Researcher: The target is a DUF6194 domain-containing protein from Bacteroidota: MKIEEIKNYLLQNFDNLQLAEAENDLFFMHKKNDKLPFATLITKDNEYDAVSNLNREGFFRLNFPVDKDTFESLFKELPTGKKLEAFMHIGIDFTKEDTLMPHPTYGSMNWVCIVNPSRKTFETLIVKHLKQSYQKIN

The starting nanobody is: QGQLVESGGGLVQPGGSLRLSCADAGDNFIINAMAWYRQAPGKERELVARILFENLITYADFVKGRFTISRDNAKSTLYLQMNSLKPEDTAMYYCARGDGMSGDFAYWGQGTRVTVSA

This is the structural model for those sequences.
Amino acid sequence: MKIEEIKNYLLQNFDNLQLAEAENDLFFMHKKNDKLPFATLITKDNEYDAVSNLNREGFFRLNFPVDKDTFESLFKELPTGKKLEAFMHIGIDFTKEDTLMPHPTYGSMNWVCIVNPSRKTFETLIVKHLKQSYQKIN
Amino acid sequence: QGQLVESGGGLVQPGGSLRLSCADAGDNFIINAMAWYRQAPGKERELVARILFENLITYADFVKGRFTISRDNAKSTLYLQMNSLKPEDTAMYYCARGDGMSGDFAYWGQGTRVTVSA
């Protein structure tokens, strides 16, 4: 999918979101709670997170939280130590496309990520988790 | 209580530079929101700069490109590079840490004093 299709989906299907943009990254904020985003679309590497090699034309990473039970169910085979500051150091290949993974930095807070999801994966897997996360907040 | 310890303040002439450091002895430095605040005599504490979720950096309008916030995750240290300092920048500078990814800063250092005068 193109990044613009995901952007439009989020804004059209979740009424209480507002978009904030910073250096081409997209932050989908809750109108009632502007402390943390509902989801992010990150379009480039930065000094602190370069694990997905996003500095390629048309590449982006969708990031969003799930609840703890969902996160543990999705990633049963990964280390569960809550002393992990970031998942970026445990050997996951964060350059994989169309693959739901723990967020490299915020996985310890039950954030997940996916690089360039296919339409099938987005519609059959990602939308379900986004809706569940939205209903929990709203 | 994760301890925050600021250093690098001092006396500097107008137009000078200082680099403030904030050592964070707490856990999970890499995922925490971090900020610099300042308080001049007789004024309320005000935001200078912050690094939020996904490394979103924001600056107060008065910074006008003179200051740069950064962090070194390997050293668990937050920095504020201050250039082109003015007498109006004279204040106590505080490091602050959010609780997880939140921009609600619950943990504060003791501060480091910056004085800009001829």

Modeller: All structures and binding effects here are computed, and would take experiments to confirm.

Researcher: What does changing the binder's Ser102 to Ile, in CDR3, do?

Modeller: It scores about level with the starting design, which remains our reference. Serine only grazes the target's Lys35 and Leu36, whereas isoleucine rests against Met29 and Lys35. Binder Leu56 also reaches target Ala22, but the added packing brings no clear benefit.

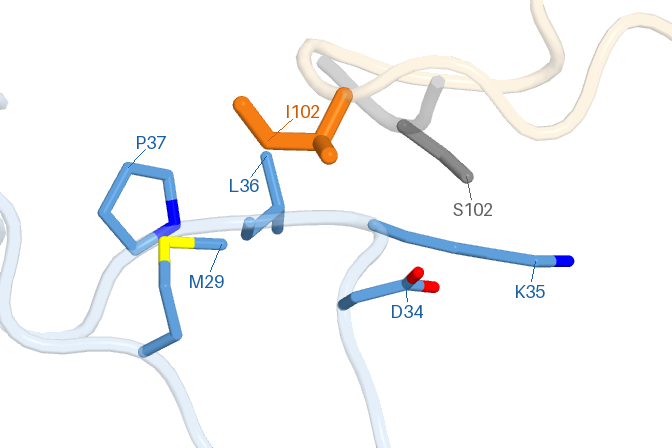
Ser102 to Ile near target Met29, Lys35 and Leu36, with the old binder laid onto the new pose (old side chain gray, new orange, target residues blue). Only one of the repeated predictions is pictured each time, with dashes for its possible hydrogen bonds; the text goes by what most predictions agree on, which may be fewer bonds.

Researcher: And Asn55 to Asp, in CDR2?

Modeller: This mutant is a poorer predicted binder. Asparagine hydrogen-bonds to target Asn46 and lies against Tyr48. Aspartate keeps the size but replaces a neutral amide with a charge, which may suit the site less, though the mutant cannot be placed reliably.

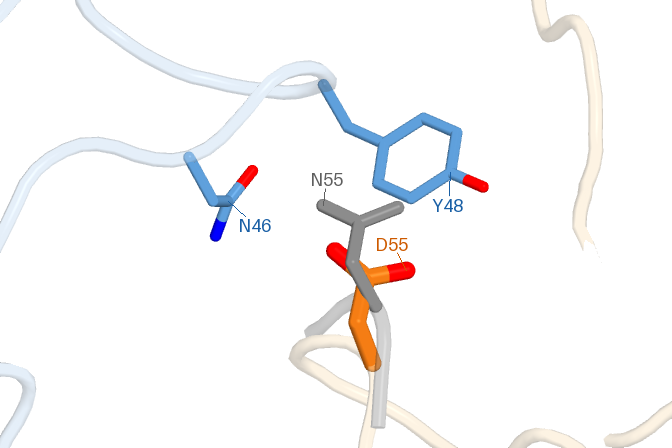
Asn55 to Asp beside target Asn46 and Tyr48.

Researcher: What about Phe53 to Arg, in the same loop?

Modeller: Predicted binding is far weaker. The phenyl ring sits among the target's Pro37, Thr40, Tyr106 and Trp111. Arginine's position is uncertain, but such a largely nonpolar patch probably accommodates a charge poorly.

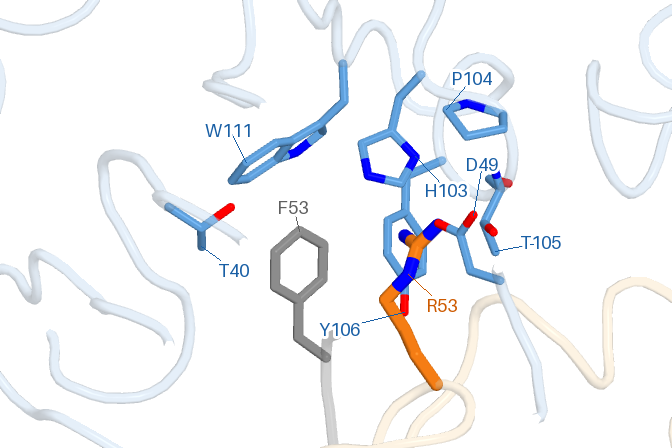
Phe53 to Arg, laid onto the earlier pose, near target Thr40, Tyr106 and Trp111.

Researcher: Suppose Glu54 to Asp and Asn55 to Gly in CDR2 come with Met101 to Leu in CDR3.

Modeller: Together they score below the reference. Glu54 hydrogen-bonds to target Thr40, Asn63 and His103, while Met101 touches target Leu36, Tyr106, Met109 and Trp111. Shortening the acid, removing Asn55's amide or branching residue 101 could each cost contacts, but no dependable pose emerges and none can be singled out.

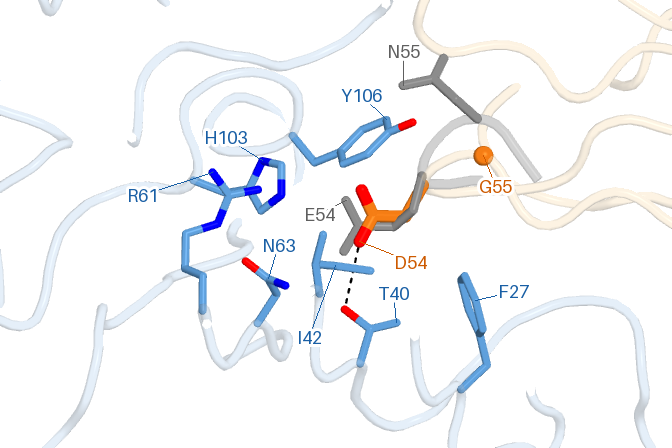
Glu54 to Asp and Asn55 to Gly, with target Thr40, Asn63 and His103.

Researcher: How does Asn55 to Ser fare alone?

Modeller: It comes out behind in the prediction, with its placement unresolved. Serine is neutral, so charge cannot explain both this loss and aspartate's. Asparagine's particular reach and hydrogen bonding may be what matters.

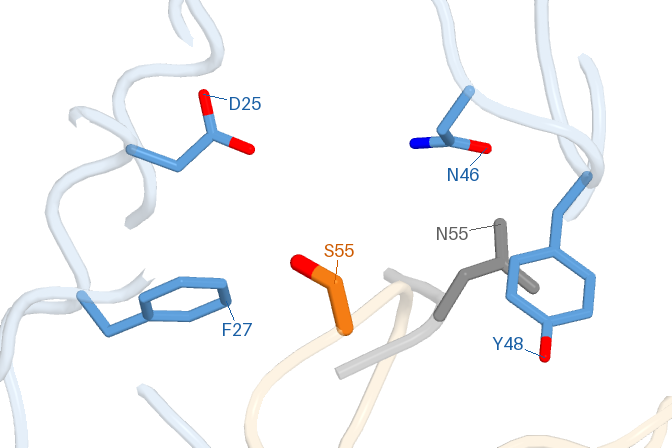
Asn55 to Ser near target Asp25, Phe27, Asn46 and Tyr48.

Researcher: And Met101 to Pro?

Modeller: That scores above the reference and replaces it. Proline keeps contact with target Leu36, Tyr106 and Met109 but loses Trp111, while binder Phe53 gains Leu36. The ring restricts the backbone, so it may steady CDR3 against this hydrophobic surface.

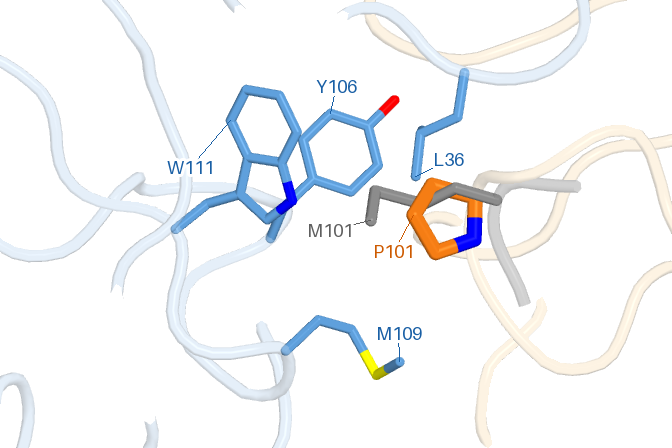
Met101 to Pro among target Leu36, Tyr106, Met109 and Trp111.

Researcher: With proline kept, what about Asp27 to Ser in CDR1, Leu52 to Ile in CDR2 and Asp104 to Ser in CDR3?

Modeller: The combination is a much poorer predicted binder, with no trustworthy pose. In the reference, Asp27 and Asp104 form salt bridges with target Lys83 and Lys35 respectively, and Leu52 leans on that same Lys35. Losing the charge pairs is a plausible cause, though isoleucine's different branching could contribute.

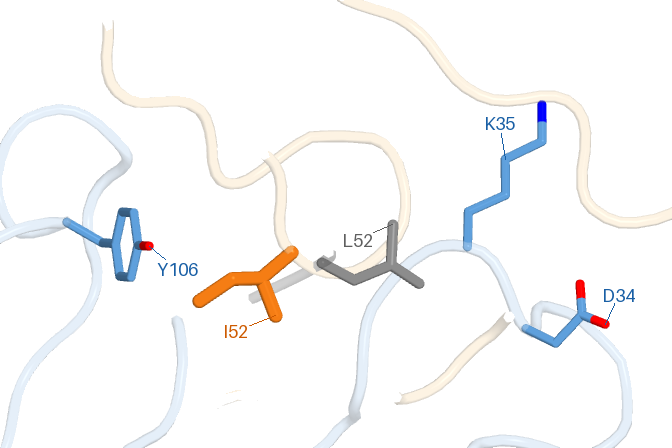
Leu52 to Ile with target Asp34, Lys35 and Tyr106.

Researcher: What happens with Pro101 to Ile?

Modeller: Predicted binding is weaker, so proline stays. The binder shifts, and residue 101 meets target Met29 and Pro37 instead of Leu36, Tyr106 and Met109. Hydrophobic character alone seems insufficient here, which fits a role for loop shape.

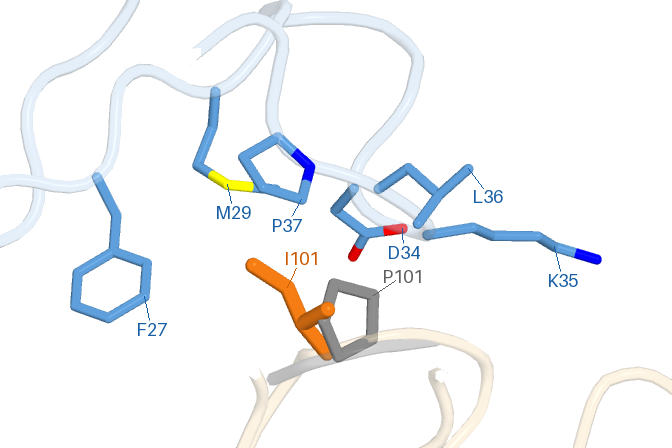
Pro101 to Ile near target Met29, Leu36 and Pro37, with the old binder laid onto the new pose.

Researcher: And Leu52 to Phe?

Modeller: The prediction is essentially unchanged, and the reference keeps leucine. Phenylalanine retains target Lys35 and adds Pro37, but binder Arg50 loses its salt bridge with target Asp34. The gain and loss may cancel.

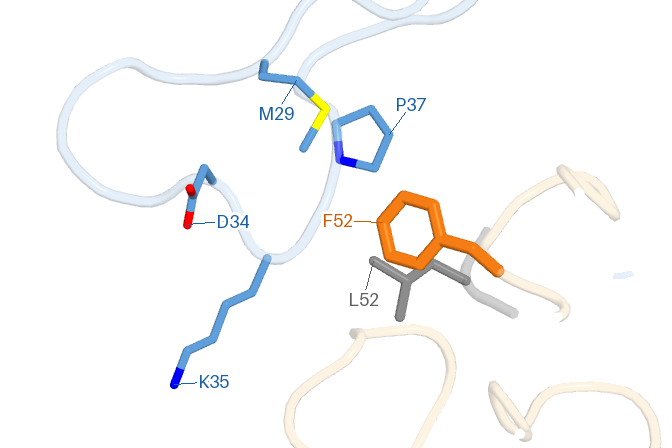
Leu52 to Phe beside target Asp34, Lys35 and Pro37.

Researcher: What does Glu54 to Asp do by itself?

Modeller: It scores below the reference. The shorter acid keeps hydrogen bonds to target Thr40 and, through the backbone, Tyr106. It loses those to Asn63 and His103, plus a salt bridge to Arg61, while staying near the target's negative Asp49. It apparently retains the repulsion with less compensation, despite new packing by binder Leu56 and Asn73.

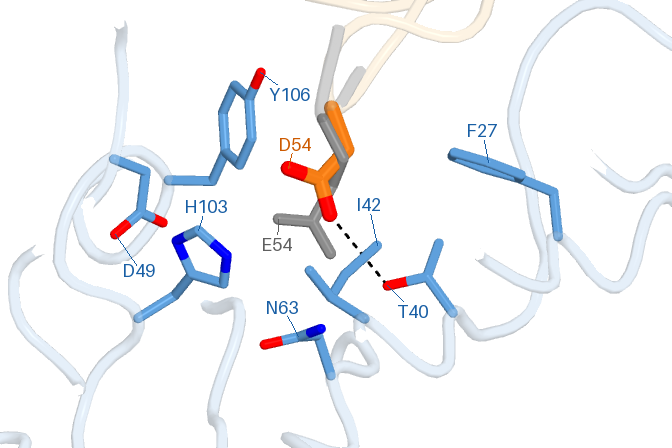
Glu54 to Asp with target Thr40, Asp49, Asn63 and His103.

Researcher: How about Asn55 to Trp?

Modeller: That falls far behind in the prediction. Asparagine rests against target Tyr48 in the reference, and a bulky indole may not fit there. Without a reliable pose, the cause stays open.

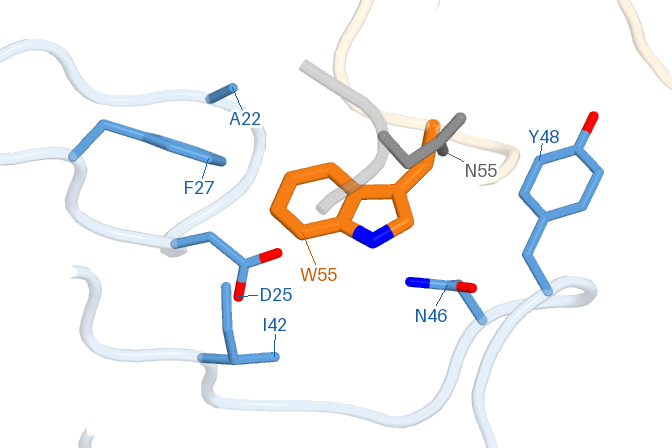
Asn55 to Trp, laid onto the earlier pose, near target Phe27, Asn46 and Tyr48.

Researcher: Take Ile30 to Arg in CDR1, together with Leu52 to Trp and Glu54 to Arg.

Modeller: This mutant comes out ahead in the prediction and becomes the reference. In a shifted pose, residue 30 trades target Leu84 for packing against Tyr48 and a salt bridge with Glu85. Trp52 spreads beyond target Lys35 to Met29, Asp34, Leu36 and Pro37. Arg54 gives up glutamate's polar partners but pairs with target Asp25 and Asp49 and hydrogen-bonds to the Lys44 backbone.

There are losses too: binder Phe53 leaves target Leu36 and Trp111, and binder Asn55 leaves Tyr48. Turning repulsion near Asp49 into attraction plausibly helps, but no substitution can take the credit alone.

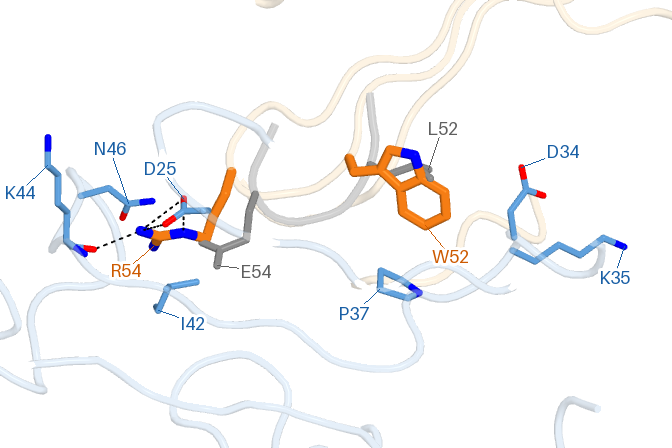
Glu54 to Arg and Leu52 to Trp near target Asp25, Lys35 and Lys44, with the old binder laid onto the new pose.

Researcher: From there, what about Gly103 to Ala in CDR3?

Modeller: Predicted binding is stronger, so alanine joins the reference. The backbone hydrogen bond with target Lys35 survives, and the new methyl group nestles against that lysine. The extra packing, or a less flexible loop, could explain the gain.

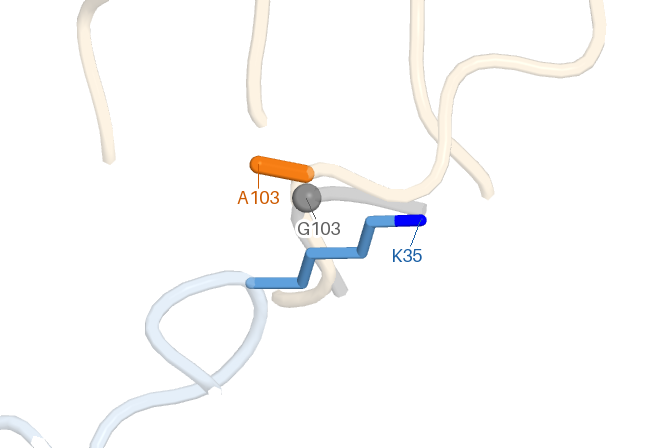
Gly103 to Ala beside target Lys35.

Researcher: And Arg54 to Tyr?

Modeller: It scores far below the reference. Tyrosine touches target Asn46, Tyr48 and Asp49 and hydrogen-bonds to Thr105, while binder Arg71 gains a hydrogen bond to Tyr48. These apparently cannot replace the salt bridges with Asp25 and Asp49, suggesting that positive charge matters in this pose.

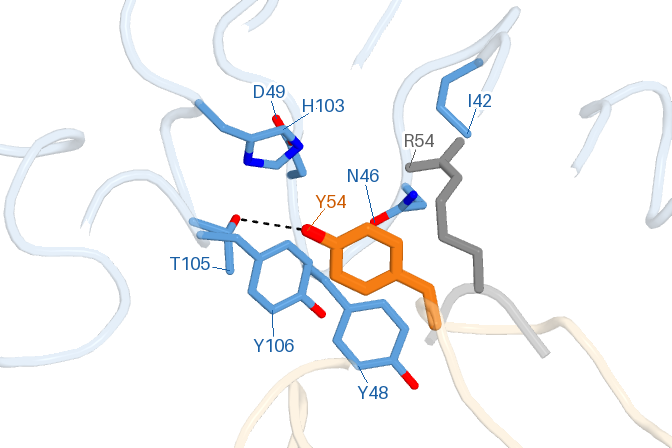
Arg54 to Tyr with target Asn46, Tyr48, Asp49 and Thr105.

Researcher: What does Arg50 to Lys, in CDR2, give?

Modeller: A far poorer predicted binder, so arginine stays. Lysine keeps the charge but only brushes target Asp34, where arginine forms a salt bridge. Although binder Trp52 and Phe53 gain contacts, Asn28 loses target Leu84 and Ile31 loses target Tyr106. Arginine's reach and broad guanidinium group may help position the wider interface.

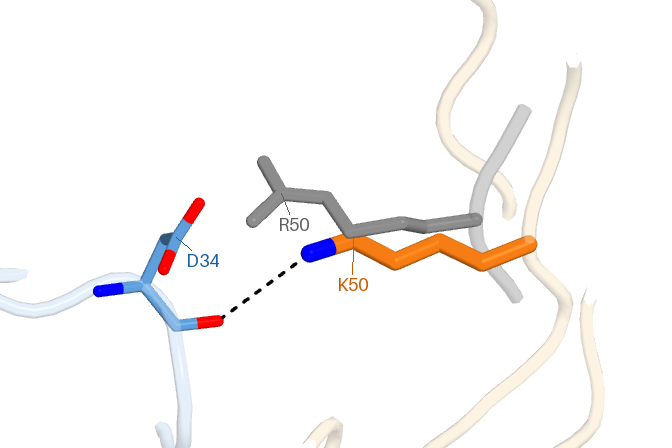
Arg50 to Lys beside target Asp34.

Researcher: Which design is best overall?

Modeller: The one carrying Ile30 to Arg, Leu52 to Trp, Glu54 to Arg, Met101 to Pro and Gly103 to Ala. It scores far above the start, and its predicted interface is moderately confident.

Its sequence is: QGQLVESGGGLVQPGGSLRLSCADAGDNFRINAMAWYRQAPGKERELVARIWFRNLITYADFVKGRFTISRDNAKSTLYLQMNSLKPEDTAMYYCARGDGPSADFAYWGQGTRVTVSA

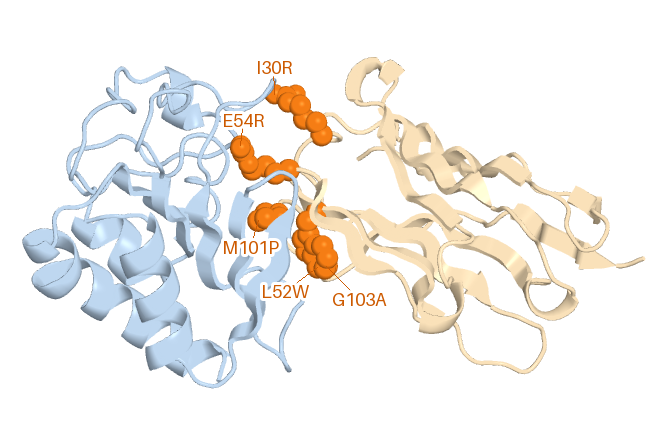
The whole final complex, with the target pale blue, the binder pale orange and side chains differing from the start as orange spheres.

Researcher: So what does this target want from a binder?

Modeller: The predictions favor arginines facing the target's acids: binder Arg50 at Asp34, Arg54 at Asp25 and Asp49, and, less certainly, Arg30 at Glu85. They also favor nonpolar packing, with binder Phe53 against Phe27, Pro37 and Tyr106, and Pro101 against Leu36, Tyr106 and Trp111, supported by binder Ile31 and Leu56. Target Lys35 is met by a small Ala103 and an acidic Asp104. Binder position 52 tolerates aromatics, but Trp52's own value is unclear, since its contacts do not persist in the final model.

The predictions argue against putting arginine at 53 or isoleucine at 101, and against giving up the salt bridges at 50 and 54, even for a change as mild as Arg50 to Lys. Asn55 is also best left alone, although that evidence comes from the earlier pose. Extra contacts by themselves do not ensure stronger predicted binding.